The target is indole-3-glycerol-phosphate synthase from Campylobacter.

Target sequence: MLIFGHDLIKTPSFIFTHRNFRSEKGAIFCFEYDEKQIKEAKKQGVKFAIFVKEKDEIFLSNALGAEYLIFKDENLAKFGARAAEFYLFDSKILALVKELCHLEKYYEMGVDGVILESFIHLKS

Starting nanobody, numbered sequentially along the chain: QLQLVESGGGLVQAGGSMRLSCAASGSISSEMMGWHRQAPGKQRELVAAIHGGDTGYDDSVKGRFTISRDNTKNTVYLQMNSLKVEDTAVYYCARIGLFSSTADYWGQGTQVTVSS

Modelled complex:
């Protein structure tokens, strides 16, 4: 299970921003599904994650090279996990959580991991 | 339901300072909060945001505006210094959802007018 947000677990930083991806080396840039932003991230060679709201975004974001797909909706996350298993996604399926507890729930959902909401940093 | 109420707007001369306040009806300590502005004939734009200990600013206000939070009062502030005529707008306090490029809760707005 991937876990993002525990002080003792070394991971890349996750940054919520629409601008200047090059200003943060090694970071994962997070945004909602937007083909213009995806195109720019790919052009700059930066890693990115998509906040998924709809089923089509799951398939398109994986095909477009998103490192992570992040879900708030539990049912959509379960669907995304099944799709990722069936199609052997390179993208990892993450559930957005407010706290690191009851982790067996996310195992049962079939997601690849969890990310704390507070771990997603704001960058200008 | 989160309620947001802005205050502190008004008329100010160019080069002046002003502080906006946004009182929330509930806890905002873990929320991504922002100040947006809408000038006449323009789209609403994010000018400053705060989440935990992180802050972010639009390039047009960086170095002049400071966003801050008092979690004990459930209040977000925008300190605006070195005001310019182009800063004239209605300023809105908002909660920013990670799954939306727009805020999911808005205040009613407060008018800021900068005269030359």
């Amino acid at each position: 299970m991937l876990i993002f947000g525990h002080d003792l677990i070394k991971t890349p930083s996750f940054i919520f921003t629409h601008r200047n991806f090059r200003s943060e080396k090694g970071a994962i840039f997070c945004f909602e599904y937007d083909e213009k932003q995806i195109k720019e991230a790919k052009k700059q060679g930066v890693k990115f994650a998509i906040f998924v709201k709809e089923k089509d975004e799951i398939f398109l974001s994986n095909a477009l090279g998103a490192e992570y797909l992040i879900f708030k909706d539990e049912n959509l996350a379960k669907f995304g996990a099944r799709a990722a298993e069936f199609y052997l996604f390179d993208s990892k399926i993450l559930a957005l959580v407010k706290e690191l507890c009851h982790l067996e729930k996310y195992y049962e959902m079939g997601v690849d991991g969890v990310i704390l909401e507070s771990f997603i940093h704001l960058k200008s | 339901q989160l309620q947001l109420v802005e205050s502190g707007g008004g008329l100010v001369q160019a080069g002046g300072s002003m502080r906006l306040s946004c009182a929330a009806s509930g806890s905002i300590s873990s929320e991504m909060m922002g100040w947006h502005r809408q000038a006449p004939g323009k789209q609403r734009e994010l000018v400053a945001a705060i989440h935990g200990g992180d802050t972010g600013y639009d390039d047009s206000v960086k170095g002049r505006f400071t966003i801050s939070r008092d979690n004990t009062k459930n209040t977000v502030y925008l300190q605006m210094n070195s005001l310019k005529v182009e800063d004239t707008a209605v300023y809105y306090c908002a909660r920013i959802g990670l799954f939306s490029s727009t805020a999911d809760y808005w205040g009613q707005g407060t008018q800021v007018t900068v005269s030359s």

All structures and binding outcomes here are computed predictions, untested by experiment.

The first round gives the binder serine in place of Gly56 in CDR2, with isoleucine in place of Leu98 and threonine in place of Ser100 in CDR3. The starting design has no reliable pose from which to read contacts. The variant is predicted to bind better and becomes the parent. Ile98 lies against target Phe16, Glu117 and Ile120, Ser56 meets target Leu122 and Ser124, and Thr100 grazes target Glu32 and Lys53. Packing by both loops may help, but the changes cannot be separated.

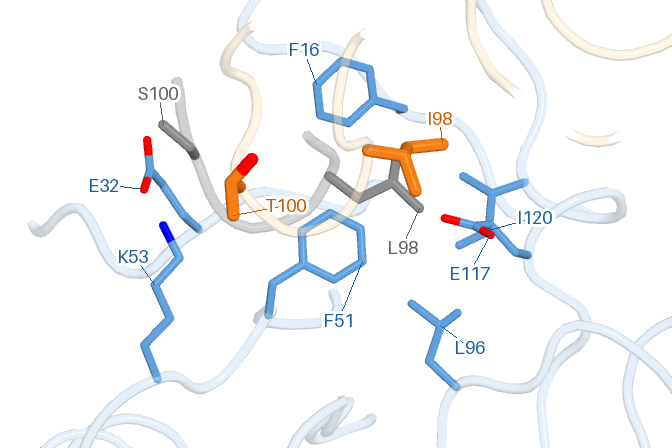
Ile98 and Thr100 near target Phe16, Glu32, Lys53 and Ile120, with old side chains gray, new ones orange and target residues blue. Each close-up shows one of several predicted models, with close polar atoms joined by dashes; the text counts only contacts that most of the models share.

Next come arginine in place of both Gly52 and Thr102, and proline in place of Ala103. None of the old residues steadily touches the target. Computed binding is about the same, so the parent stays. Arg52 reaches target Ser118, while Pro103 finds no partner. Arg102 forms a salt bridge with target Glu32 but sits near target Lys53, so attraction and repulsion may partly cancel.

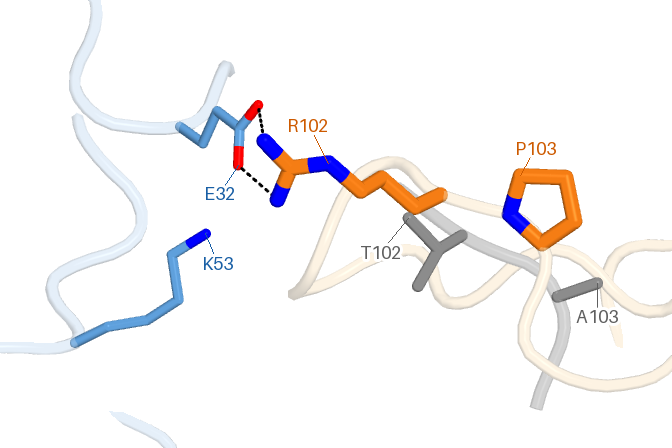
Arg102 and Pro103 with target Glu32 and Lys53.

Round three tries leucine in place of His51, tryptophan in place of Ile96 and leucine in place of Thr100. His51 hydrogen-bonds to the target backbone at Glu117 and Ile120 and rests on Ser118 and Leu122; Ile96 has no lasting contact and Thr100 only light ones. The modelled interface deteriorates sharply, leaving no dependable pose. Losing the histidine's hydrogen bonds with nothing to replace them is a plausible cause.

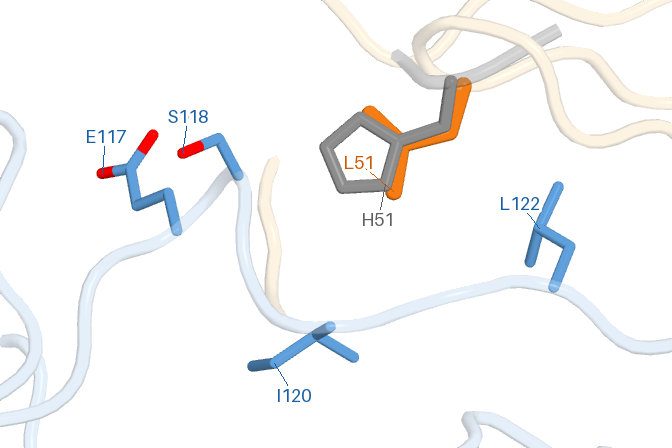
Leucine in place of His51, with target Glu117, Ser118, Ile120 and Leu122.

Round four repeats both leucines, now with glycine in place of Ser101, which leans on target Phe16. Computed binding again falls steeply, and the binder cannot be placed reliably. Tryptophan is therefore not needed for such a loss, and suspicion falls on the shared changes.

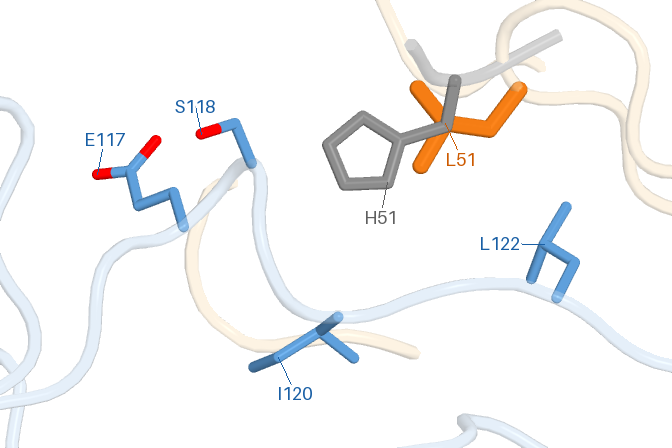
Leu51 and the histidine it replaces, beside target Glu117, Ser118, Ile120 and Leu122.

Round five puts asparagine in place of Ala49, threonine in place of Ile98 and valine in place of Phe99. Ala49 brushes target Leu122, Ile98 covers target Phe16, and Phe99 nestles among target Phe51, Val52, Lys53, Phe71, Lys72 and Leu96. The variant is predicted to bind far worse and has no trustworthy pose. Smaller or more polar side chains probably cover this largely hydrophobic surface poorly.

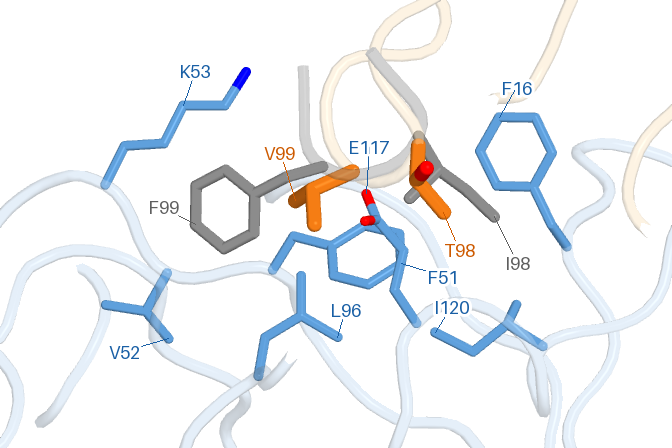
Val99 and Thr98 laid onto the parent's pose, near target Phe16, Phe51 and Leu96.

The next changes are tyrosine in place of His51, proline in place of Asp54 and histidine in place of Phe99. His51 holds the target backbone, Asp54 hydrogen-bonds to target His121 and the backbone of Leu122, and Phe99 occupies the hydrophobic patch. The modelled interaction gets much weaker, with no settled pose. Disturbed hydrogen bonding in CDR2 and a more polar ring in CDR3 could each contribute.

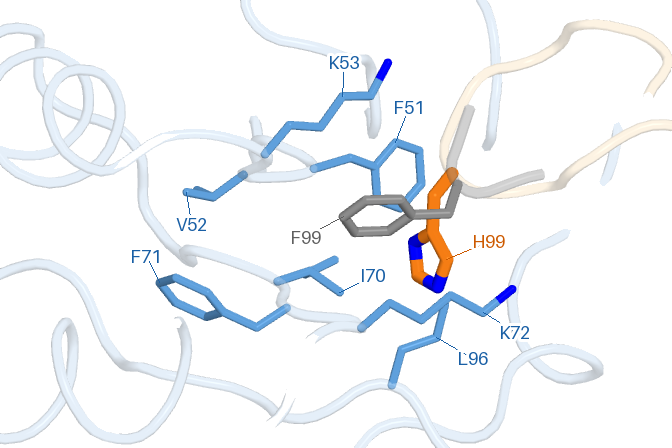
His99 laid onto the parent's pose, among target Phe51, Phe71 and Leu96.

Round seven combines leucine in place of His51 with arginine in place of both Gly52 and Thr102. Of the old residues, only the histidine engages the target, along Glu117 to Leu122. Computed binding goes up greatly, and this becomes the parent. In a shifted pose, Arg52 hydrogen-bonds to the target backbone at Ser118 and Ile120, Leu51 lies on target Leu122, and Arg102 pairs with target Glu32. Arg52 seems to take over the histidine's backbone bonding, which would explain why leucine is now tolerated. The arginines brought no gain in round two, so either adding Leu51 or omitting Pro103 matters.

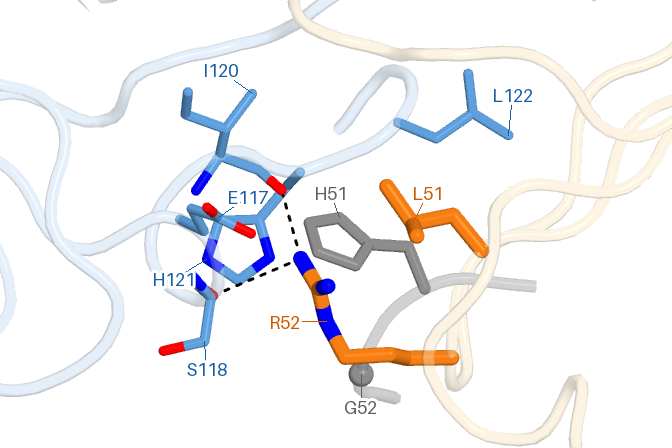
Leu51 and Arg52 with target Ser118, Ile120 and Leu122.

Round eight brings threonine in place of Gly53, tryptophan in place of Ile96 and leucine in place of Thr100. Only Thr100 has a steady contact, a hydrogen bond from its backbone to target Lys53. The modelled interface deteriorates badly. Leu100 meets target Glu32, while Thr53 and Trp96 find no partner. The pose moves, taking binder Ile98 off target Phe16 and Phe51 and breaking the bond from binder Arg52 to target Ser118, which may account for the loss.

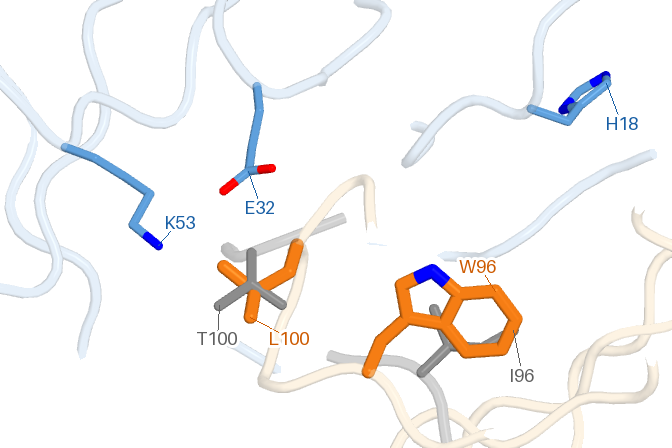
Leu100 and Trp96 with target His18, Glu32 and Lys53.

Then come methionine in place of Ile50, serine in place of Leu51 and arginine in place of Phe99. Ile50 skims target Leu122, Leu51 packs against it, and Phe99 sits by target Phe51, Phe71 and Leu96. The variant is predicted to bind much worse, and no credible pose emerges. Putting a charge into the hydrophobic patch is probably costly, as may be the loss of leucine's packing.

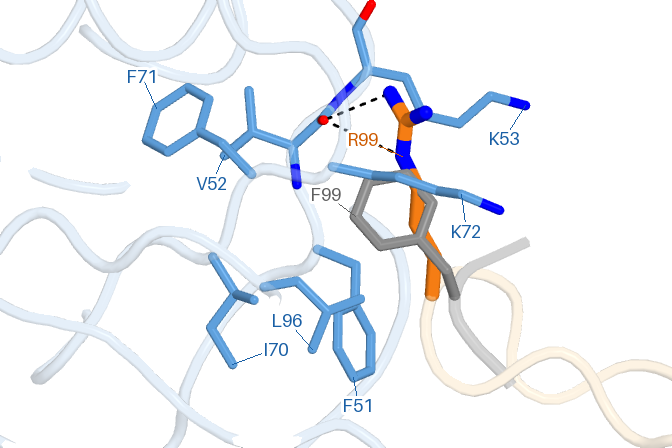
Arginine in place of Phe99, with target Phe51, Lys53, Phe71 and Leu96.

Round ten tests valine in place of Arg52, glutamate in place of Asp58 and tyrosine in place of Ser101. Arg52 grips the target backbone, Asp58 forms a salt bridge with target Arg19, and Ser101 touches target Phe16 and bonds to the backbone of target Glu32. Computed binding drops a long way, leaving the pose uncertain. Valine cannot supply arginine's hydrogen bonds, and tyrosine may be too bulky for the serine's niche.

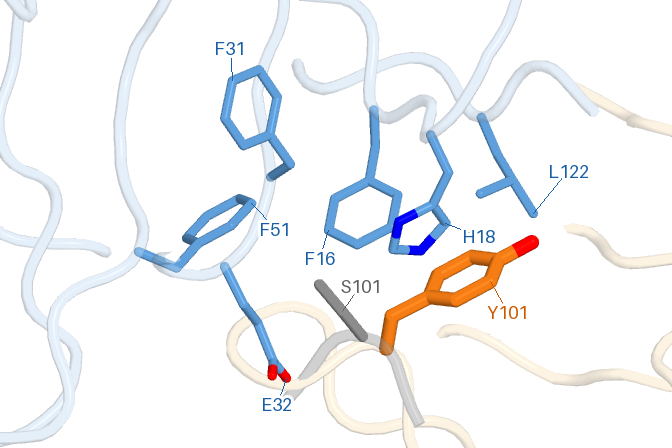
Tyrosine in place of Ser101, with target Phe16, His18 and Glu32.

Round eleven has tyrosine in place of Leu51, asparagine in place of Arg52 and glycine in place of Ser101, whose target partners include Leu122, Ser118 and Glu32 respectively. The modelled interaction gets far weaker. Tyr51 bonds to the target backbone at Glu117, but Asn52 and Gly101 make only glancing contact. The new bond apparently cannot make up for those that arginine and serine provided.

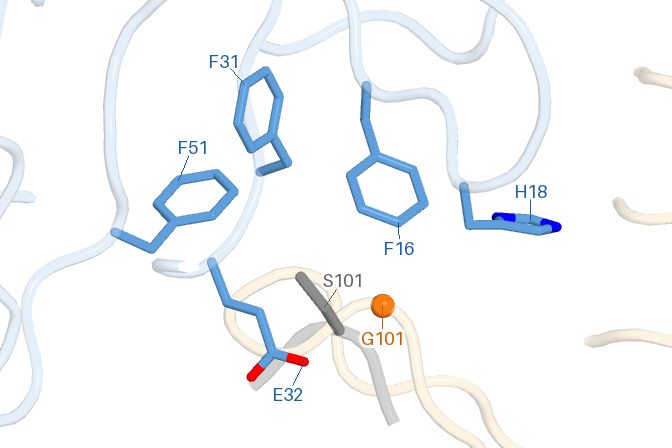
Glycine in place of Ser101, with target Phe16, His18 and Glu32.

Round twelve places leucine in place of Ile98, arginine in place of Phe99 and aspartate in place of Ser101. Together the old residues cover target Phe16, Glu32, Phe51 and Phe71. Computed binding goes down heavily. The binder shifts, with Leu98 on target Lys72, Arg99 in a salt bridge with target Asp73, and Asp101 against target Glu54. The newly charged loop appears to trade its hydrophobic seat for a poorer, more polar one.

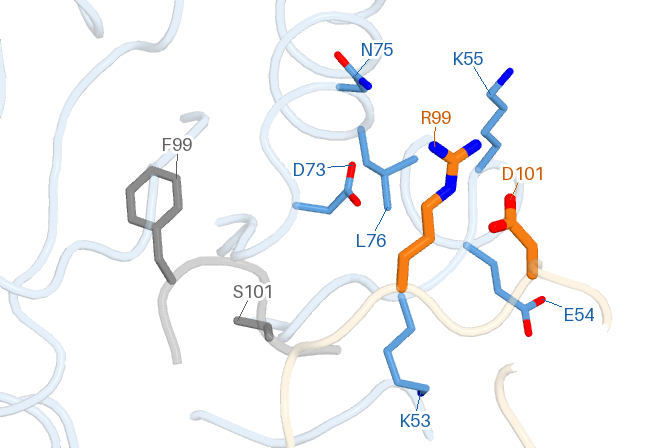
Arg99 and Asp101 near target Glu54, Asp73 and Leu76, with the parent laid onto the new pose.

Next are aspartate in place of Glu31 in CDR1, tryptophan in place of Ile96 and glycine in place of Ser101. Only the serine has steady target contacts, with Phe16 and Glu32. Predicted binding is essentially unchanged, and the parent is kept. In a shifted pose, Trp96 rests on target Phe16 and Gly101 grazes target Lys72. Binder Phe99 loses much of its packing, perhaps offset by the tryptophan and by new CDR2 hydrogen bonds.

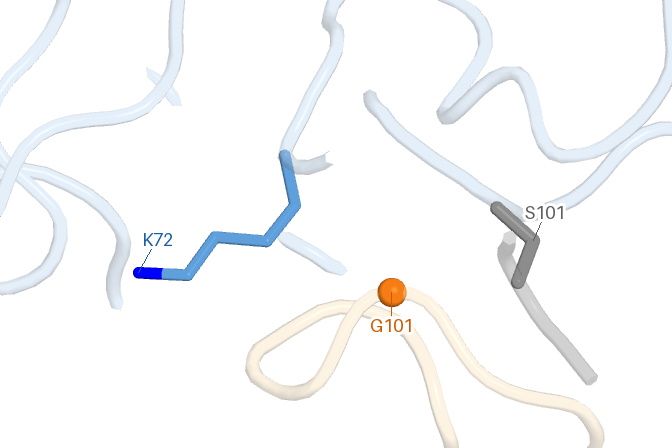
Gly101 and target Lys72, with the parent laid onto the new pose.

Round fourteen repeats those changes at 96 and 101 with aspartate in place of Ser30, which has no steady target contact. This variant is predicted to bind worse. Trp96 only brushes target His18 and Glu32, and binder Phe99 leaves target Lys53, Phe71 and Lys72. Neither CDR1 aspartate engages the target, so the contacts do not clearly explain why the two rounds differ.

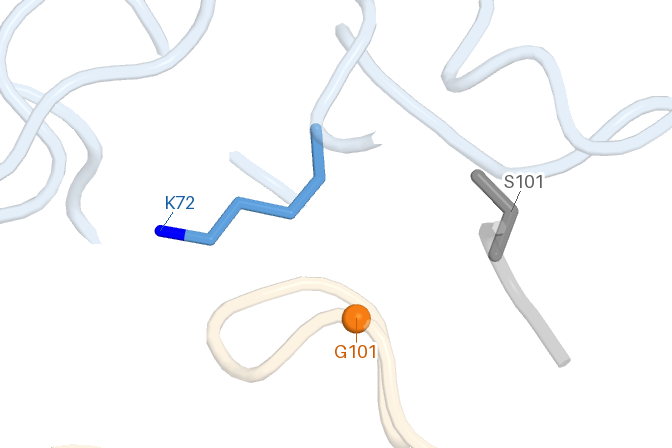
Glycine in place of Ser101 beside target Lys72, with the parent overlaid on the new pose.

Round fifteen uses tryptophan in place of Ile96, aspartate in place of Gly97 and leucine in place of Thr100. The first two lack steady contacts, while the backbone of Thr100 bonds to target Lys53. The modelled interface improves, making this the parent. Trp96 lies against target Phe16 and His18, Leu100 keeps the backbone bond and adds packing on target Lys53, and Asp97 just reaches target Lys72. Binder Arg102 loses its salt bridge. The added packing probably helps, but it depends on context: the same tryptophan and leucine fared badly in round eight, with Thr53 and without Asp97.

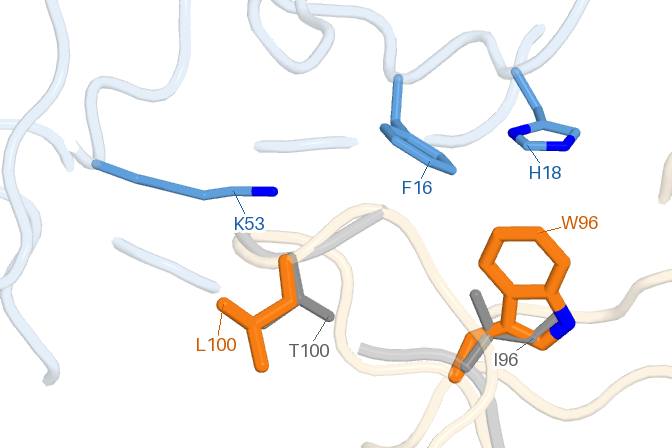
Leu100 and Trp96 with target Phe16, His18 and Lys53.

Round sixteen introduces aspartate in place of Ser30, alanine in place of Ser56 and glycine in place of Ser101. Ser30 has no partner, Ser56 skims target Leu122 and Lys123, and Ser101 still bonds to the backbone of target Glu32. The modelled interaction gets weaker. Ala56 settles on target Leu122, but Gly101 makes only faint contact and binder Phe99 slips off target Leu96. The serine's lost hydrogen bond, seemingly uncompensated here, is a likely contributor.

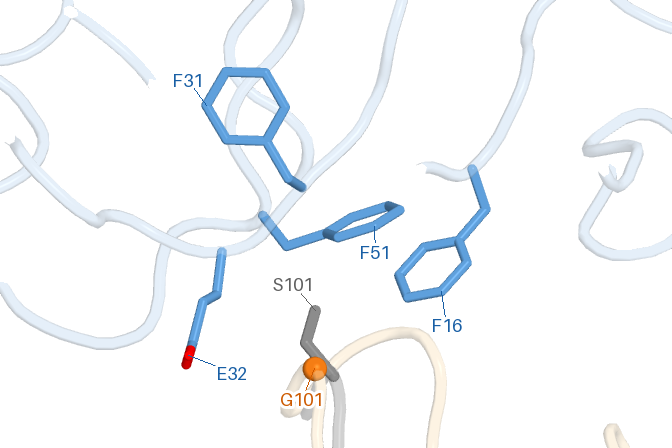
Gly101 with target Phe16, Phe31, Glu32 and Phe51.

Another round puts asparagine in place of Arg52 and glycine in place of both Asp97 and Ser101. Arg52 and Ser101 bond to the target backbone, and Asp97 lightly touches target Lys72. Computed binding falls sharply, with no well-defined pose. Weakening the anchors of both loops may be responsible, and the glycines could also loosen CDR3.

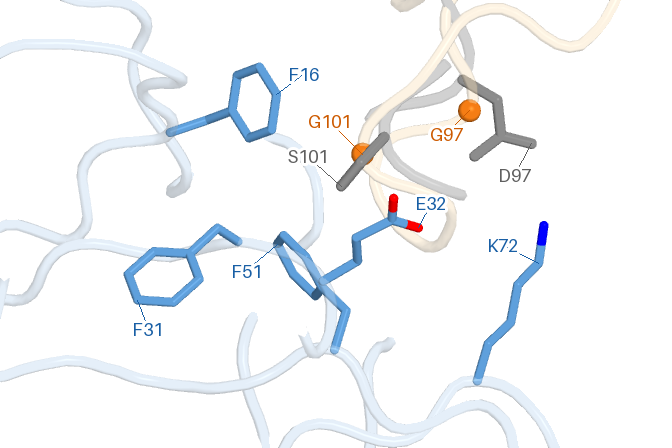
Gly101 and Gly97 with target Phe16, Glu32 and Lys72.

Round eighteen tries asparagine in place of Arg52, isoleucine in place of Trp96 and threonine in place of Leu100. On the target, the arginine holds Ser118 and Ile120, the tryptophan covers Phe16 and His18, and the leucine lies along Lys53. The variant is predicted to bind far worse. Asn52 keeps only the bond to target Ser118, Ile96 has no steady contact, and Thr100 makes little. Binder Ser101 also loses its hydrogen bond. The salt bridge of binder Arg102 returns, but seems too little to offset these losses.

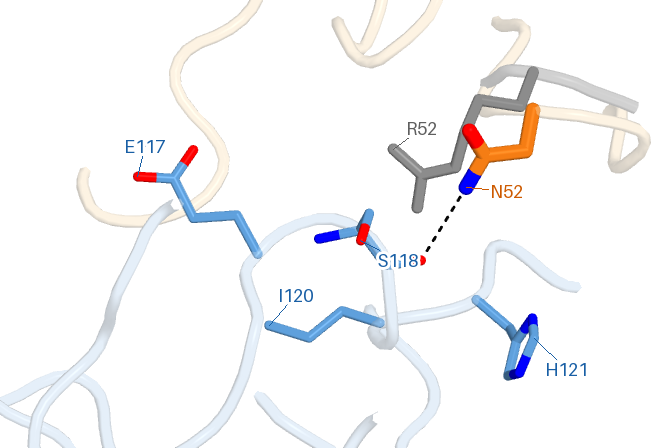
Asparagine in place of Arg52, with target Glu117, Ser118, Ile120 and His121.

The best design overall comes from round fifteen. It has a confidently modelled interface and is predicted to bind far better than the start, carrying Leu51, Arg52, Ser56, Trp96, Asp97, Ile98, Leu100 and Arg102.

Final sequence: QLQLVESGGGLVQAGGSMRLSCAASGSISSEMMGWHRQAPGKQRELVAAILRGDTSYDDSVKGRFTISRDNTKNTVYLQMNSLKVEDTAVYYCARWDIFLSRADYWGQGTQVTVSS

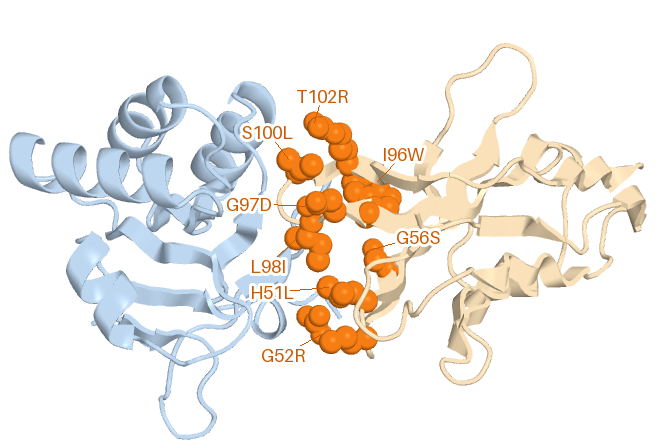
The final complex, with the target pale blue, the binder pale orange and side chains that differ from the start as orange spheres.

The predictions favor a binder whose CDR3 presents large hydrophobic side chains: Phe99 against target Phe51, Phe71 and Leu96, Ile98 across target Phe16 and Phe51, and, in company with Asp97, Trp96 on target Phe16 and His18 and Leu100 along target Lys53. At binder position 101 they favor serine, small and able to hydrogen-bond to the backbone of target Glu32. CDR2 does best when it bonds to the target's C-terminal backbone, through Arg52 to Ser118 and Ile120 and through Asp54 to Leu122, with binder Leu51 packed alongside. The salt bridge from binder Arg102 looks dispensable. The predictions argue against small, polar or charged residues at binder position 99, a bulky or acidic one at 101, usually glycine there too, and any removal of CDR2's hydrogen bonds to the target backbone without a replacement.